# Substitutions in a nanobody against PilH

The target is the bacterial twitching motility response regulator PilH: MAAIHTVLIADDSDTQLLHLKSILEAAGYQTITANSGNEAISLSQTLSPDAIMLDIVMEDGDGYKACRTIKKNPETINTPIIMVSSKSNPVDKQWARQLGATDYIVKPYENSEVLEKLQAI

The starting nanobody, numbered sequentially along its chain, is: QVQLVESGGGLVQPGGSLRLSCAASGFTLSDDLDIWVRQAPGKGPEWIAYIRPSGIIARDDSTKGRFTISRDNAKNTLYLQMTSLKPEDTALYYCARADLDESTLSYRGPGTQVTVSS

Co-folded model of the target and the binder:
């Protein structure tokens, strides 16, 4: 039985959200979708996903704020978070790690990269 | 006091329909994310759909549009209309509330059993 079954994905772009959803569901994951950082926080506490993928730039609550909030809450602190961003420089990746992110994916990404990061958890 | 109470479950034949209700008291459903979740024996919980304060719905594709979430604000009640039921839909169905403000309090009802069997 795989350790990760249900993945919460958060992106305020419906197009990007649906793309990531299709990748994950084709690989057998169940997805929970959120359109904002605030929704991602609330759904992670209510639905207890096995992993979370957060886009960094979101209109209503950015991904860094969502990551920090999830990692400060004892109920969700242990849920692995993978950040998704168009930024690739080492400073951005280090900041994500300091906020408690488990891993980081740079846009544009390959389908296999998404699946490999989830499998490495 | 905050309370969610589901009803409408029962035994139904494959291909049948049911409408589940979730009556809320102590808070206003239209202020939060209102969620339907199911849990089959021996499996983890599986979300079905949620409805936002705006009325915009998010749903899981596993039910392929057979299930429809709706909310009646005047009755403070959440619904799940289920059609074309299959044996694999057998589960405990419950509603949940995800608070959108910084308090992040969540509440779940005790659930209503749906059994799909010939």
């Amino acid at each position: 039985m795989a350790a990760i079954h249900t993945v919460l994905i958060a992106d305020d772009s419906d197009t990007q959200l649906l793309h990531l959803k299709s990748i994950l569901e084709a690989a057998g994951y169940q997805t929970i979708t959120a359109n904002s950082g605030n929704e991602a926080i609330s759904l992670s506490q209510t639905l207890s996903p096995d992993a979370i993928m957060l886009d960094i730039v979101m209109e209503d609550g950015d991904g860094y704020k969502a990551c920090r909030t999830i990692k400060k809450n004892p109920e969700t602190i242990n849920t692995p978070i993978i950040m998704v961003s168009s930024k690739s420089n080492p400073v951005d990746k280090q900041w994500a790690r300091q906020l408690g992110a488990t891993d980081y994916i740079v846009k544009p990404y390959e389908n296999s990269e998404v699946l490999e990061k989830l499998q490495a958890i | 006091q905050v309370q969610l109470v589901e009803s409408g479950g029962g035994l139904v034949q494959p291909g049948g329909s049911l409408r589940l209700s979730c009556a809320a008291s102590g808070f206003t459903l239209s202020d939060d994310l209102d969620i339907w979740v199911r849990q089959a024996p021996g499996k983890g919980p599986e979300w079905i759909a949620y409805i936002r304060p705006s009325g915009i719905i998010a749903r899981d594709d596993s039910t392929k549009g057979r299930f429809t979430i709706s909310r009646d604000n005047a009755k403070n009640t959440l619904y799940l209309q289920m059609t074309s039921l299959k044996p694999e839909d057998t589960a405990l169905y419950y509603c949940a509330r995800a608070d959108l403000d910084e308090s992040t309090l969540s509440y779940r009802g005790p659930g209503t059993q749906v059994t799909v069997s010939s």

All structures and outcomes here are computed predictions, and none has been confirmed by experiment.

## Arg52→Ser/Thr104→His

In the binder, CDR2's Arg52 hydrogen-bonds to target Asn35 and forms a salt bridge with Glu39, while CDR3's Thr104 grazes target Gln45. Does predicted binding drop after Arg52→Ser/Thr104→His?

Yes, sharply. No reliable pose emerges. Losing the salt bridge is a plausible cause, though neither substitution is tested alone.

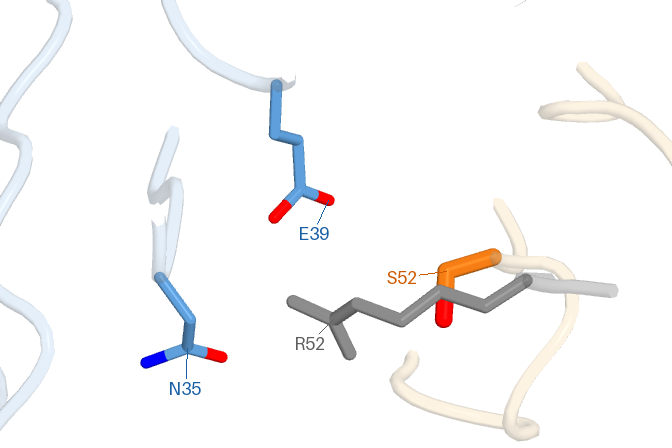
Arg52→Ser beside target Asn35 and Glu39, with the old side chain gray, the new one orange and target residues blue. Throughout, dashed lines are the polar contacts of just the one model drawn; the text counts only contacts that most of the models share.

## Ser106→Tyr

Ser106 in CDR3 rests against target Thr46. True or false: Ser106→Tyr strengthens predicted binding.

False; it becomes far weaker. The binder's placement turns uncertain, perhaps because a ring cannot fit where serine does.

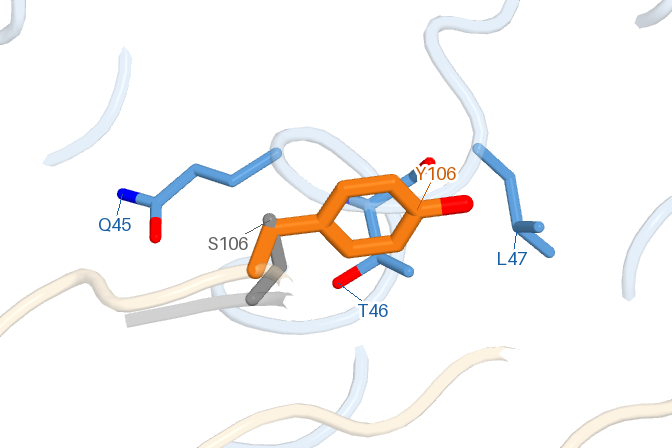
Ser106→Tyr laid onto the earlier pose, near target Gln45, Thr46 and Leu47.

## Leu33→Val/Tyr50→Leu

CDR1's Leu33 and CDR2's Tyr50 both touch target Leu43, and the tyrosine hydrogen-bonds to the backbone of target Thr33. Would Leu33→Val/Tyr50→Leu leave the nanobody worse at binding the target, or better?

Far worse, by prediction. No convincing complex forms. The shorter side chains may leave target Leu43 exposed, and leucine lacks tyrosine's hydroxyl.

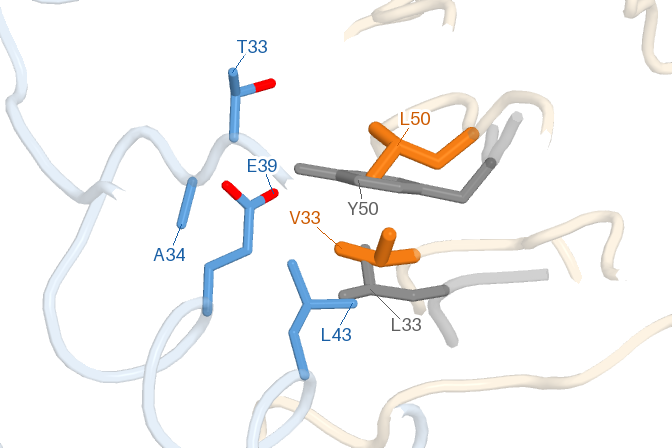
Leu33→Val/Tyr50→Leu with target Thr33, Ala34, Glu39 and Leu43.

## Leu100→Trp

Leu100 in CDR3 lies against target Glu39. Does Leu100→Trp damage the interface?

Yes, binding is expected to suffer badly. The variant has no dependable pose, possibly because the indole is too bulky.

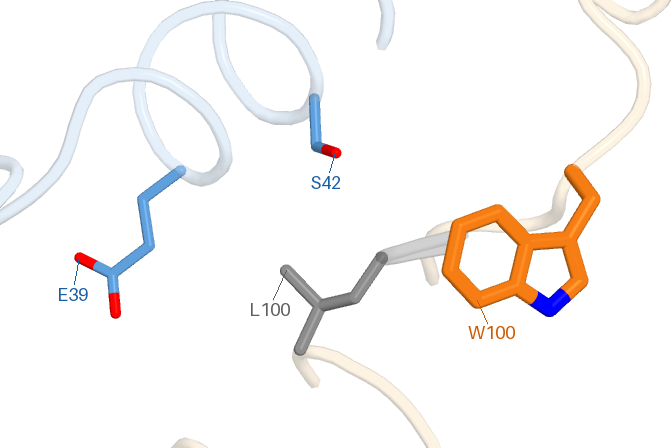
Leu100→Trp laid onto the earlier pose, near target Glu39 and Ser42.

## Leu100→Val

Does Leu100→Val, which shortens the same side chain beside target Glu39, strengthen or weaken the complex?

It greatly weakens the modelled complex. The pose is again unresolved. With both larger and smaller residues failing, leucine's shape seems to matter.

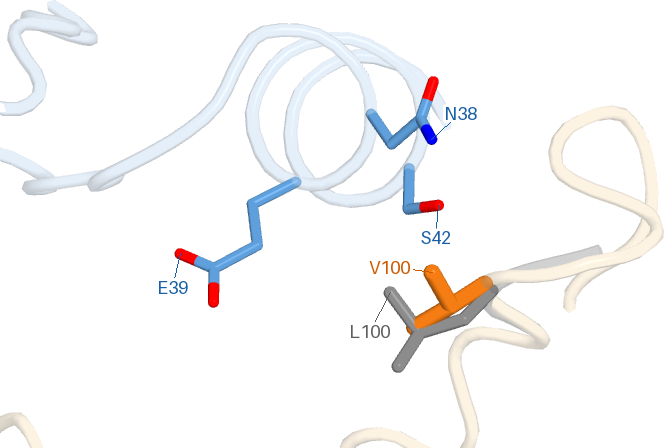
Leu100→Val with target Asn38, Glu39 and Ser42.

## Ile56→Arg/Leu105→Arg

Neither Ile56 in CDR2 nor Leu105 in CDR3 consistently touches the target. Is the Ile56→Arg/Leu105→Arg variant predicted to bind more strongly?

Yes, much more strongly, and it becomes the running best. Arg56 forms a salt bridge with target Asp14 and a hydrogen bond to Asn35, while Arg105 pairs with target Glu75. Long, positive side chains apparently reach acidic groups that the hydrophobic ones could not use.

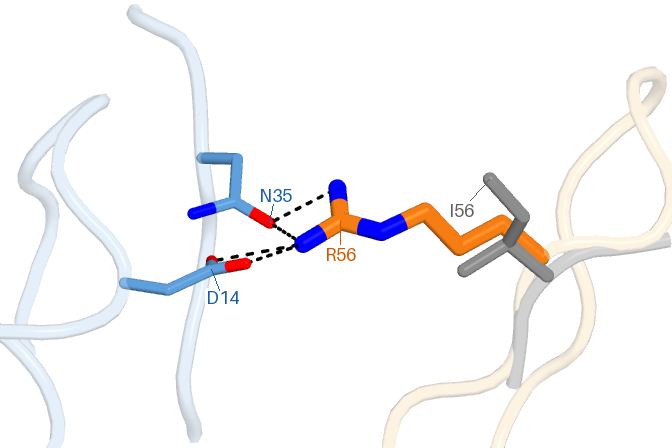
Ile56→Arg with target Asp14 and Asn35.

## Leu33→Gln

In the running best, Leu33 touches target Glu39 and Leu43. Does predicted binding fall after Leu33→Gln?

Yes, steeply. The binder cannot be placed reliably. A polar amide is probably a poor partner for the target's leucine.

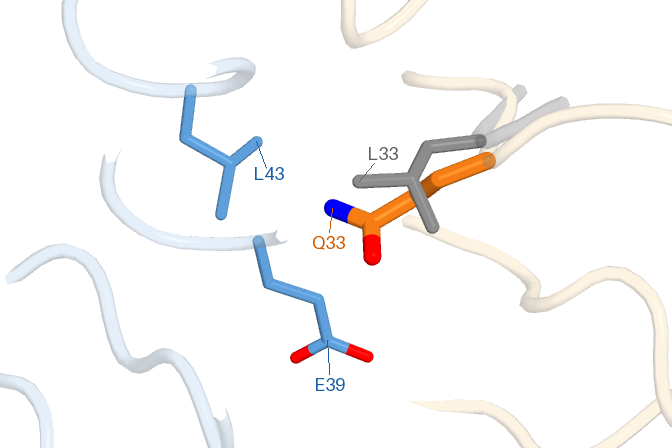
Leu33→Gln laid onto the earlier pose, near target Glu39 and Leu43.

## Arg59→Leu

Arg59 in CDR2 only brushes target Lys21. True or false: Arg59→Leu strengthens predicted binding.

False; it becomes much weaker. Leucine finds no lasting contact, and binder Ile35 loses touch with target Leu47. These small changes do not explain so large a loss.

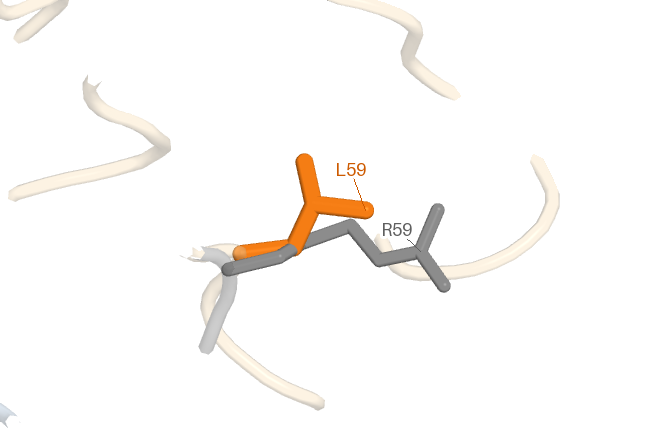
Arg59→Leu, with no target residue close enough to draw.

## Ala98→His/Arg105→Asn

In CDR3, Ala98 sits against target Ser42 and Thr46, and Arg105 pairs with target Glu75. Hypothetically, would the nanobody be worse or better at holding the target with Ala98→His/Arg105→Asn?

Far worse, as computed. No trustworthy pose remains. Crowding by histidine, loss of the salt bridge, or both could be responsible.

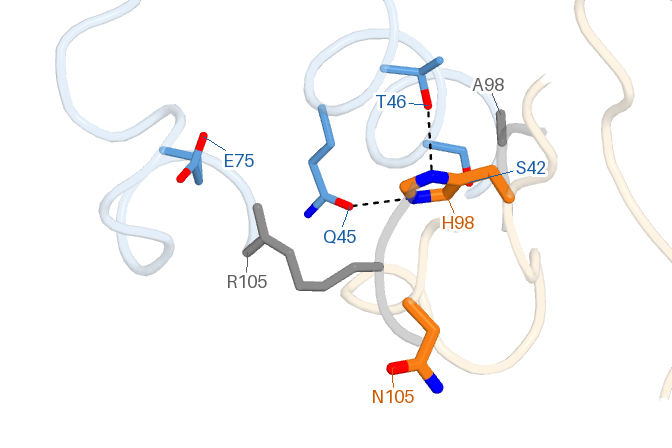
Ala98→His/Arg105→Asn with target Ser42, Gln45, Thr46 and Glu75.

## Tyr50→His/Arg52→Trp

Binder Tyr50 touches target Leu43 and hydrogen-bonds to Glu39 and the Thr33 backbone, while binder Arg52 engages target Asn35 and Glu39. Does Tyr50→His/Arg52→Trp harm the interface?

Yes, predicted binding suffers severely. The complex has no clear arrangement, plausibly because two parts of one polar network change together.

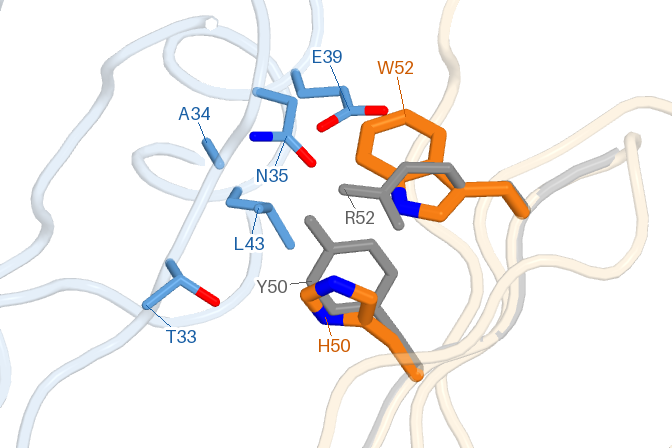
Tyr50→His/Arg52→Trp laid onto the earlier pose, near target Thr33, Asn35, Glu39 and Leu43.

## Asp99→Thr

Asp99 in CDR3 hydrogen-bonds through its backbone to target Ser42. Does Asp99→Thr strengthen or weaken the complex?

It strengthens the modelled complex and is carried forward. The backbone bond is unchanged, so contacts do not explain the gain. Shedding a negative charge near an acidic surface may help.

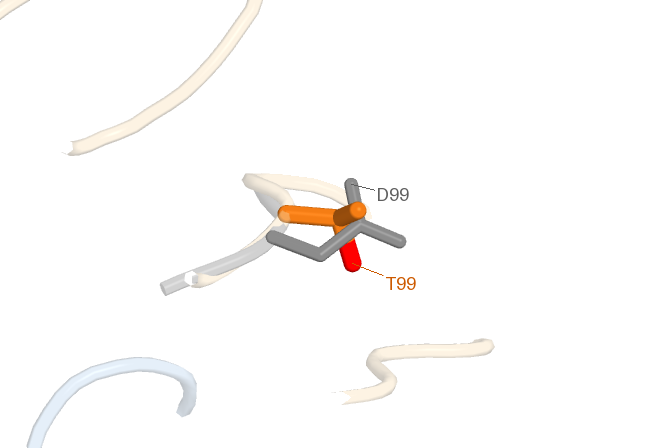
Asp99→Thr, with no target residue close enough to draw.

## Tyr50→His

Binder Tyr50 still meets target Thr33, Glu39 and Leu43. Is Tyr50→His alone predicted to tighten binding?

No, it appears to weaken it. Histidine keeps target Glu39 and Leu43 but misses the Thr33 backbone, probably because it is shorter. Among other shifts, framework Trp47 loses its bond to the backbone of target Thr31, and new contacts elsewhere evidently do not compensate.

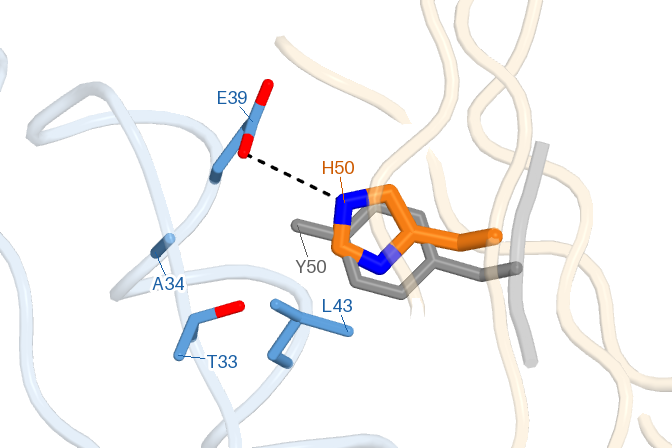
Tyr50→His with target Thr33, Ala34, Glu39 and Leu43.

## Glu102→Asp

Glu102 in CDR3 forms a salt bridge with target Lys65. Does predicted binding go down after Glu102→Asp?

No, it stays about level, and the running best keeps glutamate. The shorter aspartate loses the bridge, suggesting that this pairing contributes little.

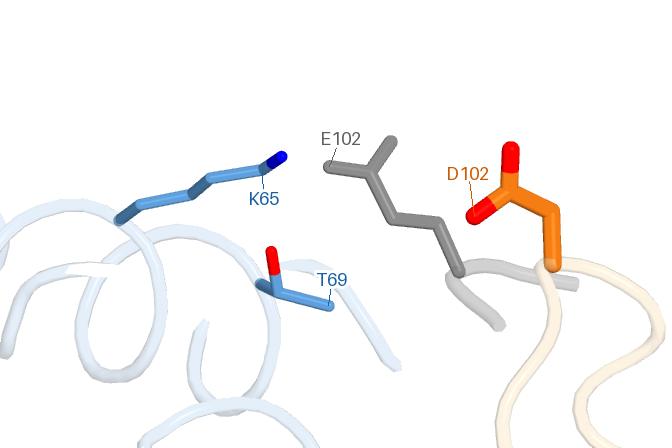
Glu102→Asp with target Lys65 and Thr69.

## Tyr50→Ile

Binder Tyr50 hydrogen-bonds to target Thr33 and Glu39 and leans on Leu43. True or false: Tyr50→Ile strengthens predicted binding.

False; it becomes far weaker. Isoleucine retains only the Leu43 contact, and binder Arg52 loses its bond to target Asn35. Hydrophobic contact alone seems insufficient here.

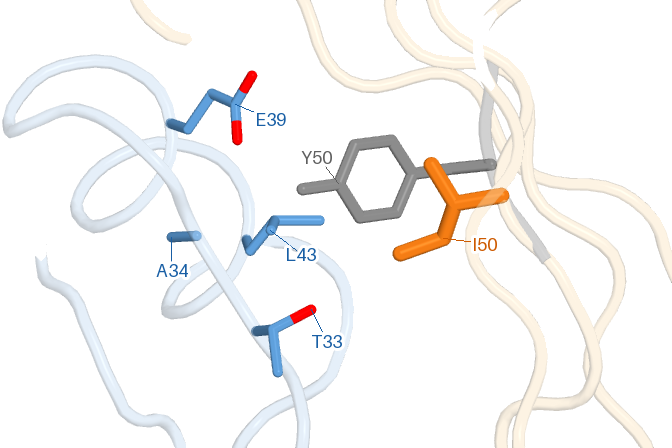
Tyr50→Ile with target Thr33, Ala34, Glu39 and Leu43.

## Arg56→Asn

Binder Arg56 links to target Asp14 and Asn35. Would Arg56→Asn turn this nanobody into a worse partner for PilH, or a better one?

A worse one, by prediction. The shorter, neutral asparagine holds neither target residue, which suggests that Arg56 supplies at least part of the earlier double substitution's gain.

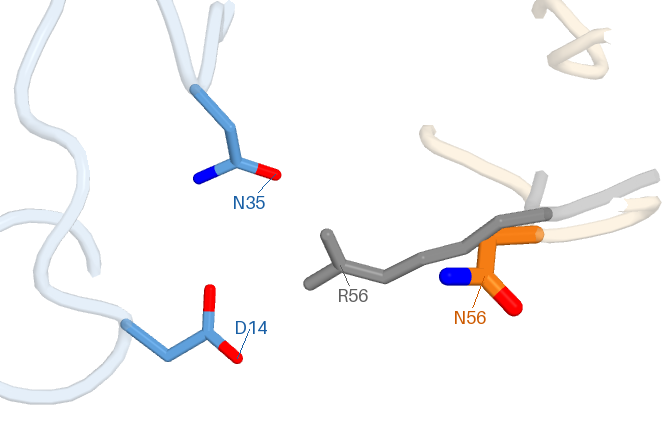
Arg56→Asn with target Asp14 and Asn35.

## Thr104→Tyr

Binder Thr104 now hydrogen-bonds to target Gln45. Does Thr104→Tyr damage the interface?

No, binding is expected to benefit, and this becomes the running best. Tyrosine hydrogen-bonds to target Asn38, lies against Asn38, Ile41, Ser42 and Thr69, and makes a backbone hydrogen bond to Gln45. Binder Leu100 also reaches target Asn38. The ring likely covers surface that threonine leaves bare.

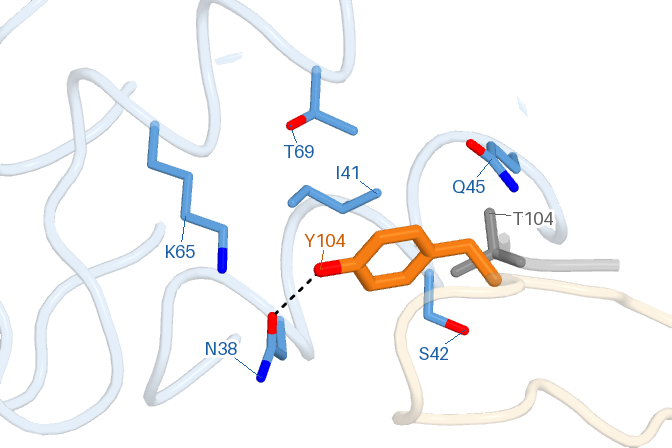
Thr104→Tyr with target Asn38, Ile41, Ser42, Gln45 and Thr69.

## Leu100→Lys

Binder Leu100 now touches target Asn38 and Glu39. Does Leu100→Lys strengthen or weaken the complex?

It weakens the modelled complex. Lysine makes a backbone hydrogen bond to target Ser42 but no salt bridge with Glu39, and binder Tyr104 loses target Asn38. Leucine's fit apparently matters more than a complementary charge.

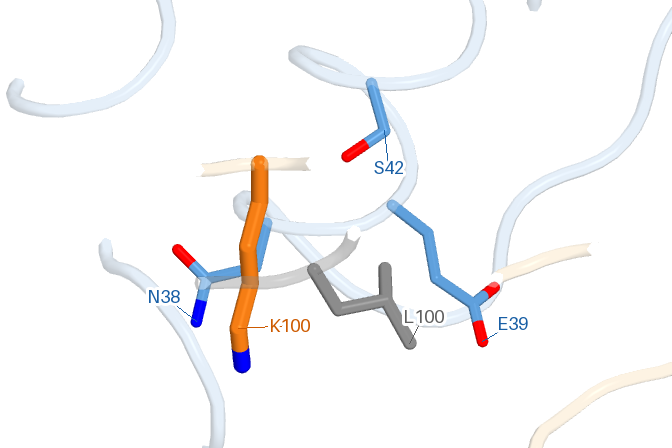
Leu100→Lys with target Asn38, Glu39 and Ser42.

## Leu100→Arg

Leu100→Arg replaces the same leucine beside target Asn38 and Glu39. Is this variant predicted to bind more strongly?

No, it appears to bind more weakly. Arginine only skims target Asn38 and Ser42, while binder Tyr104 trades target Asn38 and Ile41 for Asn73. Leucine may help seat that tyrosine.

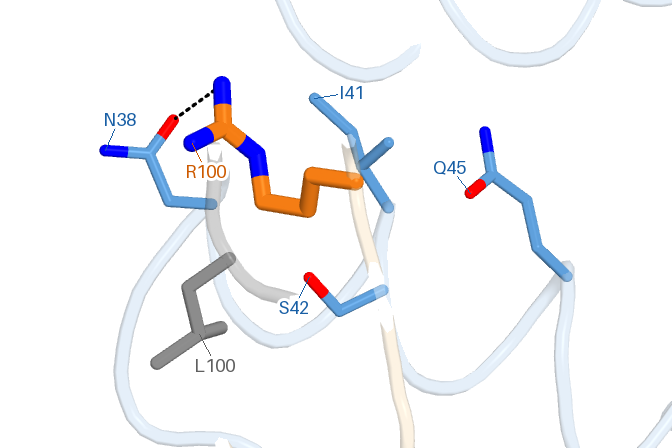
Leu100→Arg with the old binder laid onto the new pose, near target Asn38, Ile41, Ser42 and Gln45.

## Leu33→Ile/Tyr104→Asn

Binder Leu33 touches target Glu39 and Leu43, and Tyr104 spans target Asn38, Ile41, Ser42, Gln45 and Thr69. Does predicted binding decline after Leu33→Ile/Tyr104→Asn?

Yes, it declines. Isoleucine keeps leucine's partners, but asparagine manages only contact with target Ile41 and a hydrogen bond to Ser42. Binder Arg52 also swaps its bond to target Asn35 for one to the Thr33 backbone. Losing the ring is the likelier cause, though neither substitution is isolated.

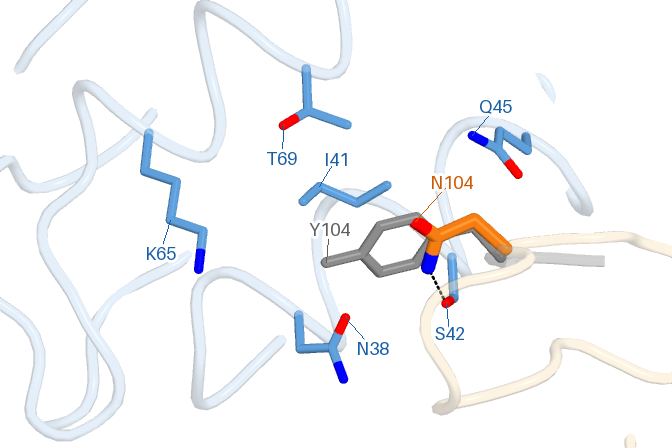
Tyr104→Asn with target Asn38, Ile41, Ser42, Gln45 and Thr69.

## Ile56→Arg/Asp99→Thr/Thr104→Tyr/Leu105→Arg

The best design overall carries these four substitutions. It is predicted to bind far better than the start, with moderate confidence in its interface.

Its sequence is: QVQLVESGGGLVQPGGSLRLSCAASGFTLSDDLDIWVRQAPGKGPEWIAYIRPSGRIARDDSTKGRFTISRDNAKNTLYLQMTSLKPEDTALYYCARATLDESYRSYRGPGTQVTVSS

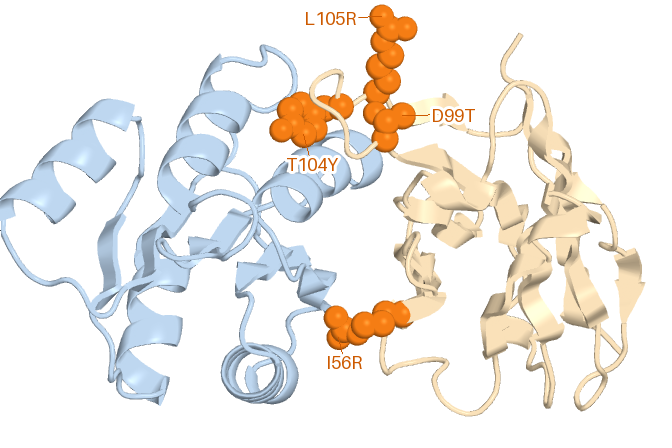
The final complex, with the target pale blue, the binder pale orange and side chains that differ from the start as orange spheres.

## What PilH wants from a binder

The predictions favor close packing along the target helix bearing Glu39, Ser42, Leu43 and Thr46. On the binder, that means a hydrophobic residue at 33, leucine at 100, tyrosine at 104, and probably small residues at 98 and 106. Threonine is preferred to aspartate at 99.

They also favor a polar network beside that helix. Binder Trp47 and Tyr50 hydrogen-bond to the backbone of the neighboring target strand, while arginines at 52 and 56 engage target Glu39, Asn35 and Asp14. The separate value of binder Arg105 is uncertain, and the salt bridge from Glu102 appears dispensable.

The predictions disfavor glutamine at binder position 33, a large ring at 106, histidine or isoleucine at 50, and every replacement tried for Leu100. They also argue against removing the CDR2 arginines, including Arg59, which hardly meets the target.